Side-chain changes in a minibinder against Paracoccus single-stranded DNA-binding protein

Target, single-stranded DNA-binding protein from Paracoccus: MQNIVILAGTIRQAPETRTTRTGTDVTRFKLVTSRPRYSEGRVVRDEKGYRVEDAEWHRIVAFNGLGRTIQQYCDTGTKVLVRGRIHYTKWQDAEGQDRYGCEIVAETVDFLSRAPQSETDDEDEGRFIDEDDIPT

Starting binder, 80 residues: SPYVERTVERFVERLRRALPDDPETYERLADLIRRIVAGDVEAEDQFVKVAQQNTGSPAFWVIQEVFFELIDLVKEMEAQ

The site lies mostly on the target's strands. The binder's third helix meets the target's stretch from T20 to V26, including the loop residue R21, and reaches F63. The following binder loop sits by the target's H87, and the fourth helix crosses its R18, V61, W91 and E103. All structures and binding effects here come from computer models, and none is measured. Each round is built on and compared with the reference, the best design so far.

Round 1 makes the change V48L, and the predicted hold on the target is looser. The binder's V48, in the third helix, rests against the target's T24 and V26. With leucine, the complex cannot be modelled reliably. The space may suit a compact side chain and leave no room for a longer one.

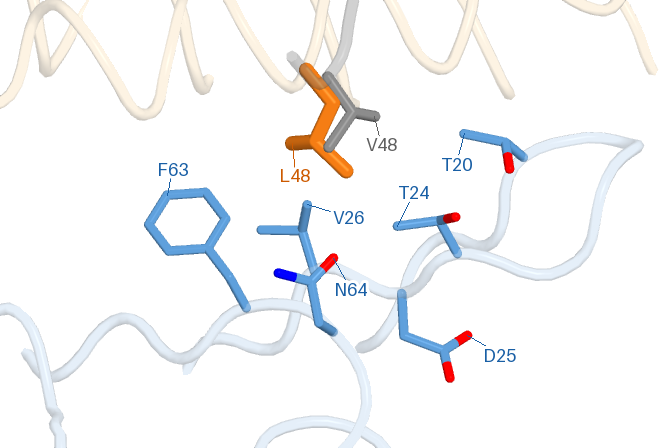
V48L among target residues T24, V26 and F63, with the old side chain gray, the new one orange and the target's residues blue. Only one of the repeated predictions is pictured each time, with dashes for its possible hydrogen bonds; the discussion ignores those that don't recur across predictions.

Round 2. Once G56Y is made, the predicted interaction stays about the same. The glycine in the binder's loop only grazes the target's H87, while the tyrosine lies against the target's R85 and hydrogen bonds to it. The added contact brings no evident benefit, and the reference stands.

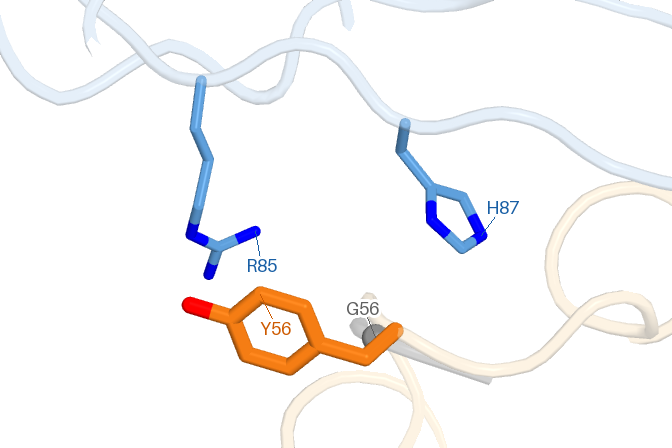
G56Y beside target residues R85 and H87.

Round 3. With F60L, the binder's modelled hold loosens. F60, in the binder's fourth helix, lies against the target's F63, H87 and V105, and the leucine variant has no dependable placement. Leucine is still hydrophobic, but probably covers this patch less well than a broad, flat ring.

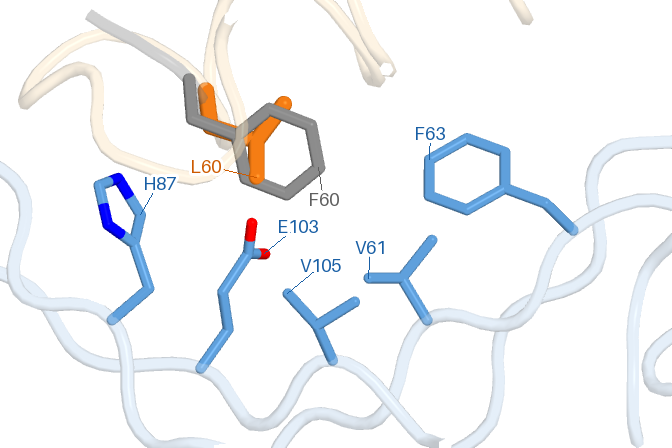
F60L with target residues V61, F63, H87 and V105.

Round 4. If F68E goes ahead, the reference is expected to remain the better binder. The ring of the binder's F68, also in the fourth helix, sits among the target's E16, R18, V26 and R28. Glutamate might pair with the arginines, but it gives up the ring's packing surface and brings a like charge toward E16. The variant's position on the target is uncertain.

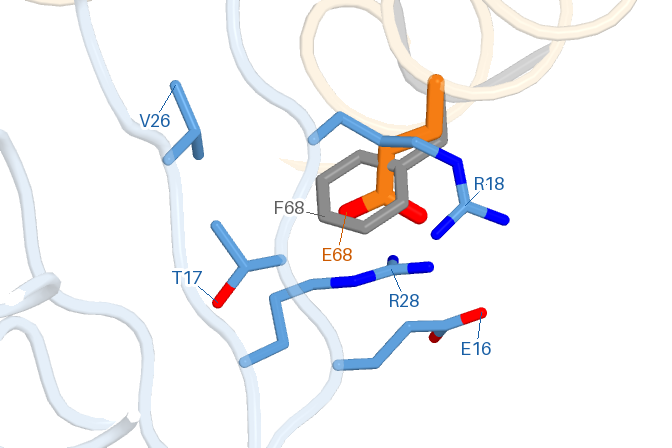
F68E, laid onto the earlier design's pose, with target residues E16, R18, V26 and R28.

Round 5. The interface after G39S is plausibly as stable as before. Glycine and serine alike only brush the target's R21 from this binder loop, and the binder's D45 stops packing against the target's T22. The position seems peripheral enough to tolerate a small polar side chain. The change is not kept.

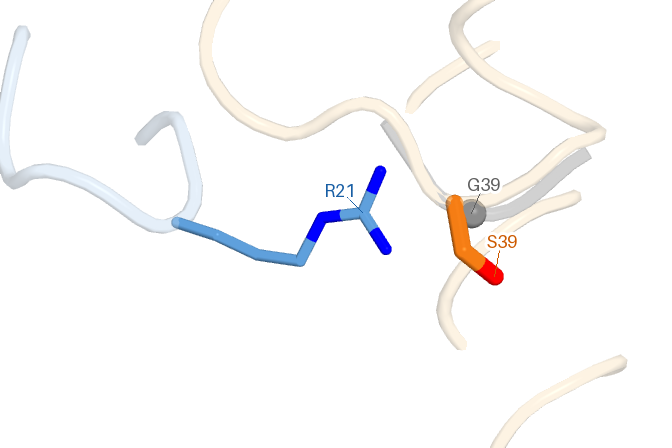
G39S near the target's R21.

Round 6. The F68D variant, modelled with the target, is seemingly a weaker binder. Again no trustworthy complex emerges. Aspartate has the charge of glutamate with less reach, and the two results together suggest that an acid cannot replace the ring's contact with the target's V26 and flanking arginines.

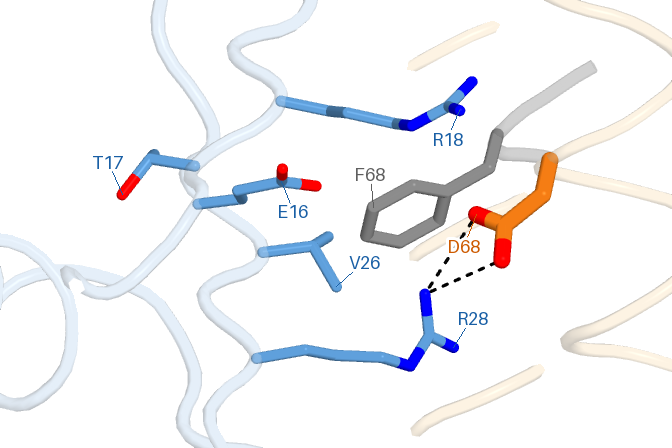
F68D with target residues E16, R18, V26 and R28.

Round 7 makes the change F67V/E78D, and the predicted hold is looser. In the binder's fourth helix, F67 covers the target's R18, T20 and V26, and E78 forms a salt bridge with the target's R21. Both replacements are shorter and could fall short of their partners. The variant cannot be placed with confidence, and the two effects cannot be separated.

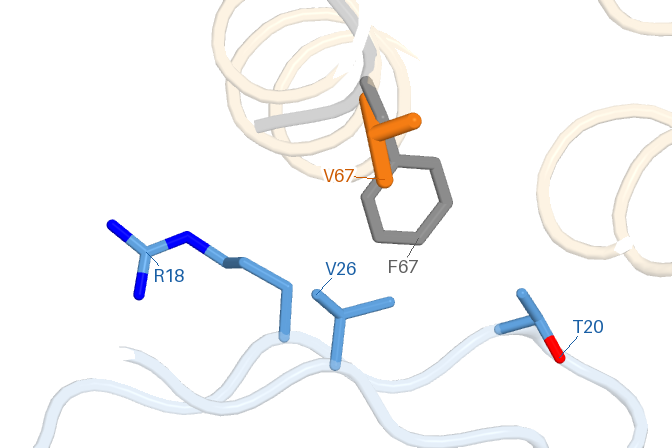
F67V with target residues R18, T20 and V26.

Round 8. Once I36L is made, the predicted interaction is undermined. I36, in the binder's second helix, makes only glancing contact with the target's R21, yet the leucine variant finds no convincing pose. The contacts do not explain this.

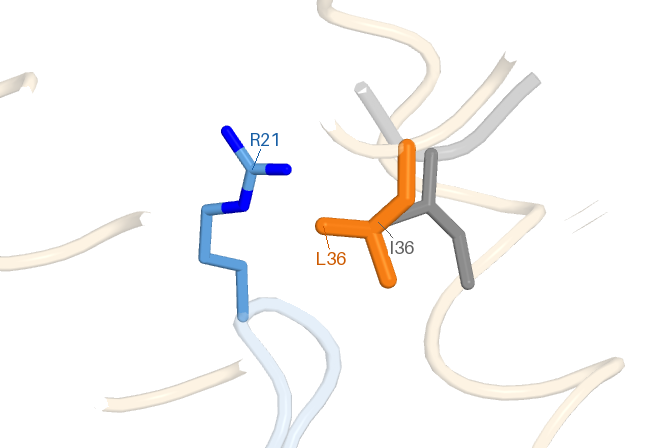
I36L near the target's R21.

Round 9. With T55E, the modelled hold tightens greatly. The threonine in the binder's loop touches the target's F63 and V105, and its backbone hydrogen bonds to the target's H87. Glutamate gives up F63, keeps the other contacts and forms a salt bridge with the target's R85. A longer, acidic side chain reaching a positive partner is the likely source of the gain. This variant becomes the reference.

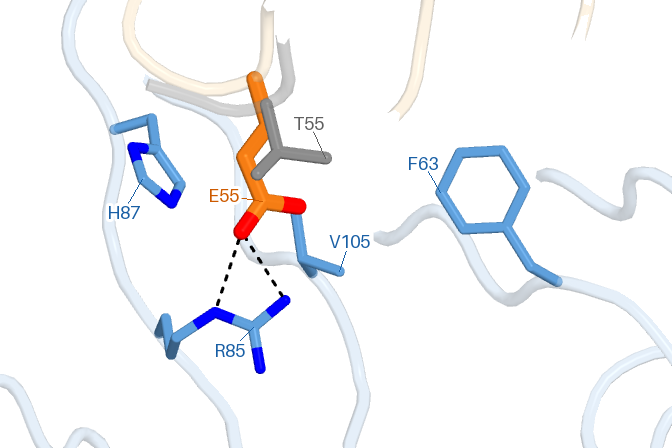
T55E with target residues F63, R85, H87 and V105.

Round 10. If Q64L goes ahead, the reference is expected to be outperformed. The binder's Q64, in the fourth helix, touches the target's V61 and hydrogen bonds to its E103. Leucine loses that bond but lies against both V61 and F63 of the target. Nonpolar packing appears to be worth more here than the hydrogen bond, perhaps because a polar amide is costly to bury. Q64L joins T55E in the reference.

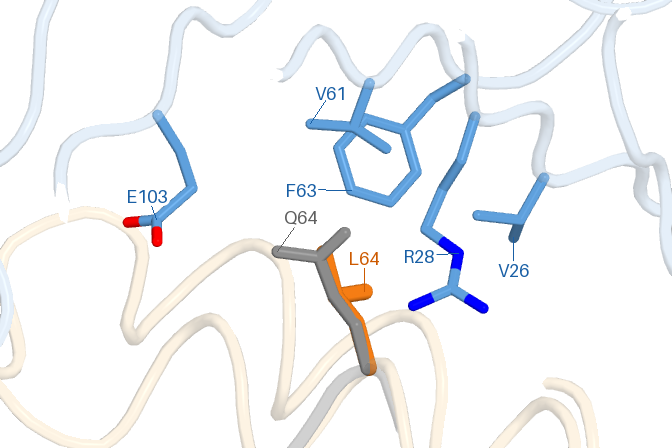
Q64L with target residues V61, F63 and E103.

Round 11. The interface after R17K/I36R is plausibly less stable. R17, in the binder's first helix, hydrogen bonds to the backbone of the target's D93, whereas lysine makes no lasting contact. The binder's I36 now offers a backbone hydrogen bond to the target's R21, and arginine instead sets a positive charge beside it. R21 also loses its salt bridge to the binder's E44 and its packing with V74, although the binder's D45 gains packing on the target's T20 and T22. Repulsion is a reasonable suspect, but either change could contribute.

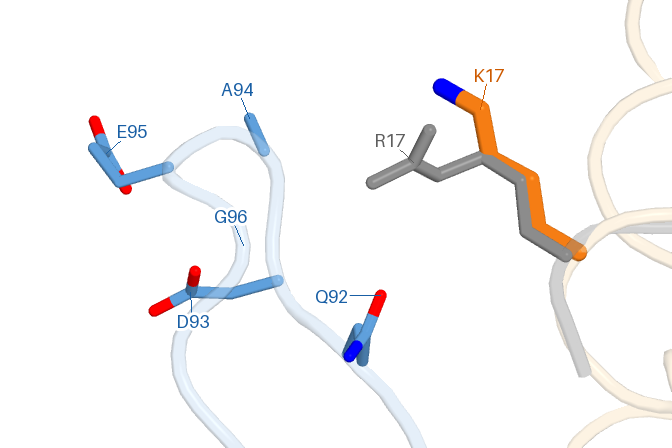
R17K beside target residues Q92, D93 and A94.

Round 12. The modelled Q52W/P58L variant is seemingly a weaker binder. Tryptophan in the binder's third helix touches the target's F63, as glutamine does. In the binder's loop, P58 rests on the target's T89 and K90 and shares a backbone hydrogen bond with K90, while leucine keeps only the K90 packing. The binder's F60 picks up the target's H87 and E103, and E55 leaves the target's V105. Losing proline's rigidity may unsettle the loop, though the bulky tryptophan could also be responsible.

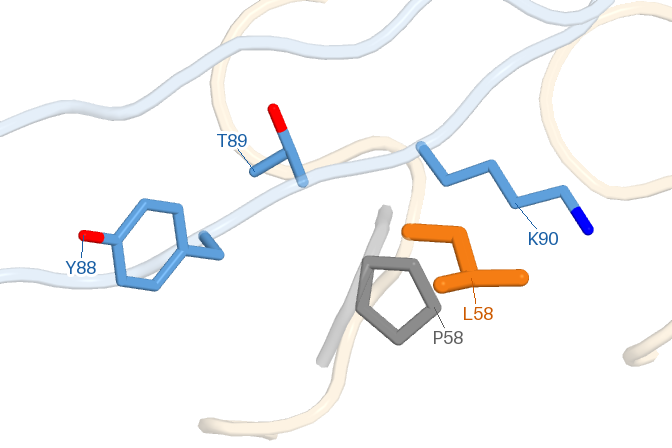
P58L with target residues Y88, T89 and K90.

Round 13 makes the change F60L on the current reference, and the predicted hold is looser. Here the binder's F60 covers the target's V61, F63 and V105, while leucine touches only the target's H87. The binder's E55 gains contact with F63, and its S57 gains a backbone hydrogen bond to H87, apparently without making up the loss. As in round 3, the hydrophobic patch seems to need the ring.

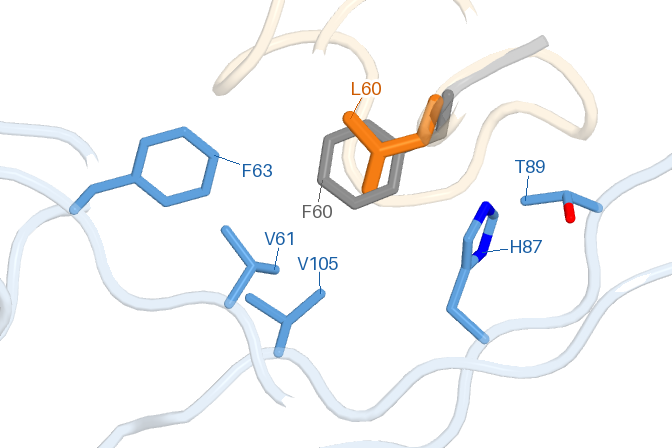
F60L with target residues V61, F63, H87, T89 and V105.

Round 14. Once A51I/G56Y is made, the predicted interaction is strengthened. A51, in the binder's third helix, has no persistent target contact, but isoleucine reaches the target's F63, which the binder's L64 no longer touches. Y56 now lies against the target's H87, and the binder's E55 bonds to H87 through its side chain instead of its backbone. Both larger residues plausibly fill unused space. G56Y alone made little difference in round 2, but that was on another reference, so the credit cannot be divided. Both changes are carried forward.

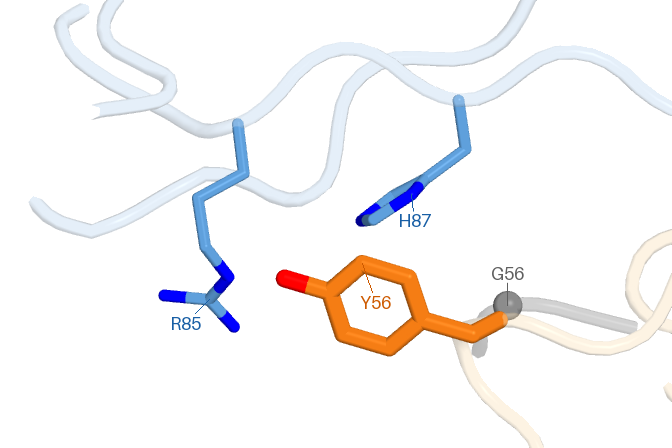
G56Y with target residues R85 and H87.

Round 15. With Y56F, the modelled hold loosens. Without its hydroxyl, the binder's ring hardly meets the target's H87. The binder's E55 also loses its packing and side-chain hydrogen bond with H87, returning to a backbone bond. The hydroxyl may help position this loop, although it shows no hydrogen bond of its own to the target in the reference.

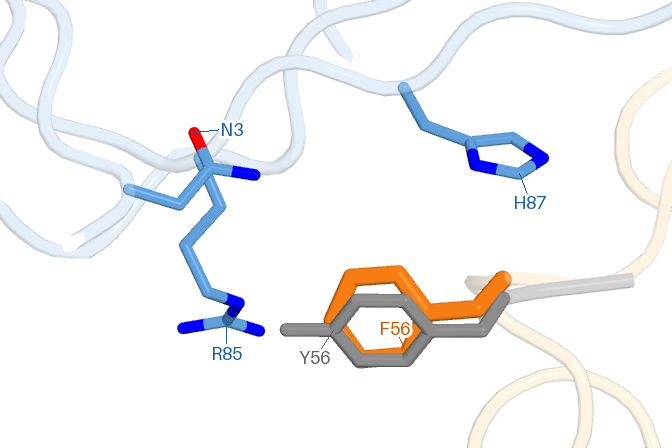
Y56F with target residues N3, R85 and H87.

Round 16. If E44W goes ahead, the reference is expected to be the better binder by a wide margin. E44, in the binder's third helix, lies against the target's T20 and R21, hydrogen bonds to the R21 backbone and forms a salt bridge with its side chain. Tryptophan removes the charge and adds bulk, and no reliable complex is found. The acid probably anchors this target loop.

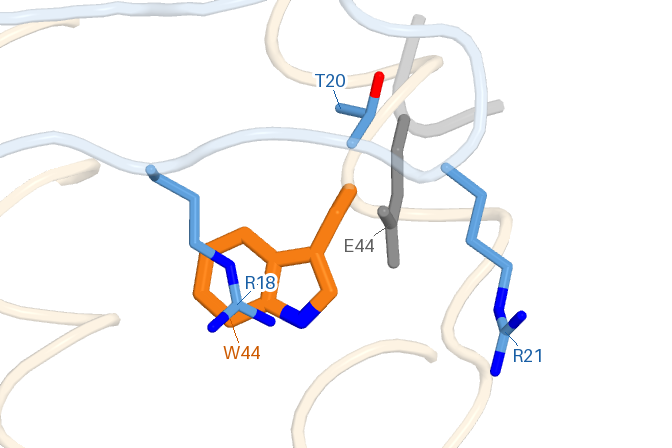
E44W with target residues R18, T20 and R21.

Round 17. The interface after V41Y is plausibly as stable as before. One turn earlier in the same binder helix, valine and tyrosine both lean on the target's R21. There seems to be room for a ring but no reward for it, so the reference keeps valine.

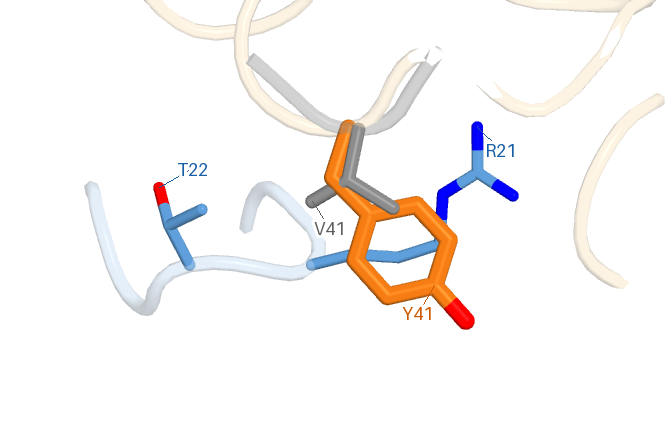
V41Y with target residues R21 and T22.

Round 18. The modelled W61K variant is seemingly a stronger binder. In the reference, W61 of the binder's fourth helix touches the target's R28, R59 and E103. Lysine leaves the arginines and lies along the target's T89, W91 and E103, while the binder's F60 also gains contact with E103. A flexible chain may fit more easily here, and its positive charge may suit the nearby acid, though no salt bridge appears. The change is kept.

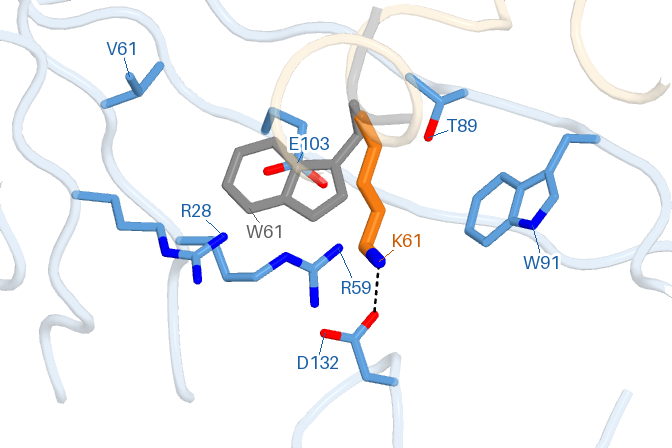
W61K with target residues R28, R59, T89, W91 and E103.

The best design overall carries A51I/T55E/G56Y/W61K/Q64L. Its interface is modelled with confidence, and it is predicted to bind far better than the starting binder.

Final binder: SPYVERTVERFVERLRRALPDDPETYERLADLIRRIVAGDVEAEDQFVKVIQQNEYSPAFKVILEVFFELIDLVKEMEAQ

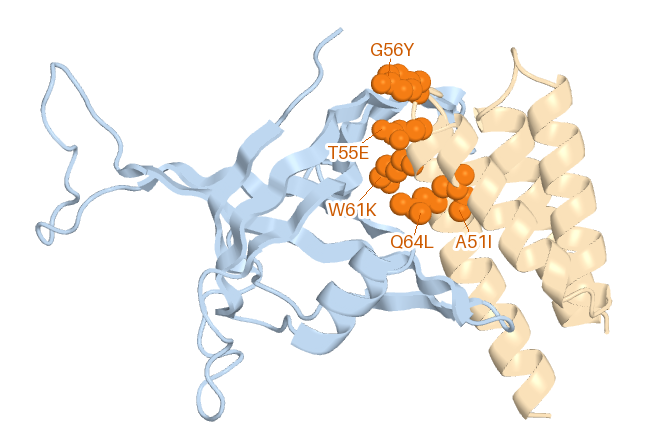
The whole final complex, with the target pale blue, the binder pale orange and the side chains that differ from the start as orange spheres.

The predictions favor a binder that covers the target's hydrophobic patches and meets its arginines with well-placed acids. Binder E55 pairs with the target's R85 and brings the largest predicted gain, while replacing binder E44, a partner of the target's R21, with tryptophan brings the largest loss. Binder D72 and E78 also pair with the target's R18 and R21, and D45 hydrogen bonds to its threonines, though none of these is tested alone.

Over the target's V61, F63 and V105, the models favor phenylalanine at binder position 60 and leucine at 64, with isoleucine at 51 supported only alongside G56Y. Near the target's V26, they favor compact valine at binder position 48 and a ring at 68, and possibly at 67. They prefer tyrosine to phenylalanine at binder position 56, beside the target's H87, and lysine to tryptophan at 61, beside the target's E103.

The changes to avoid, on these predictions, are an acid at binder position 68 despite the nearby arginines, leucine at 36, 48 or 60, and a bulky neutral residue at 44. Placing a positive charge near the target's R21 and removing binder R17 or P58 also look risky, although the evidence comes only from paired changes. Binder positions 39 and 41 tolerate the replacements tried and gain nothing from them.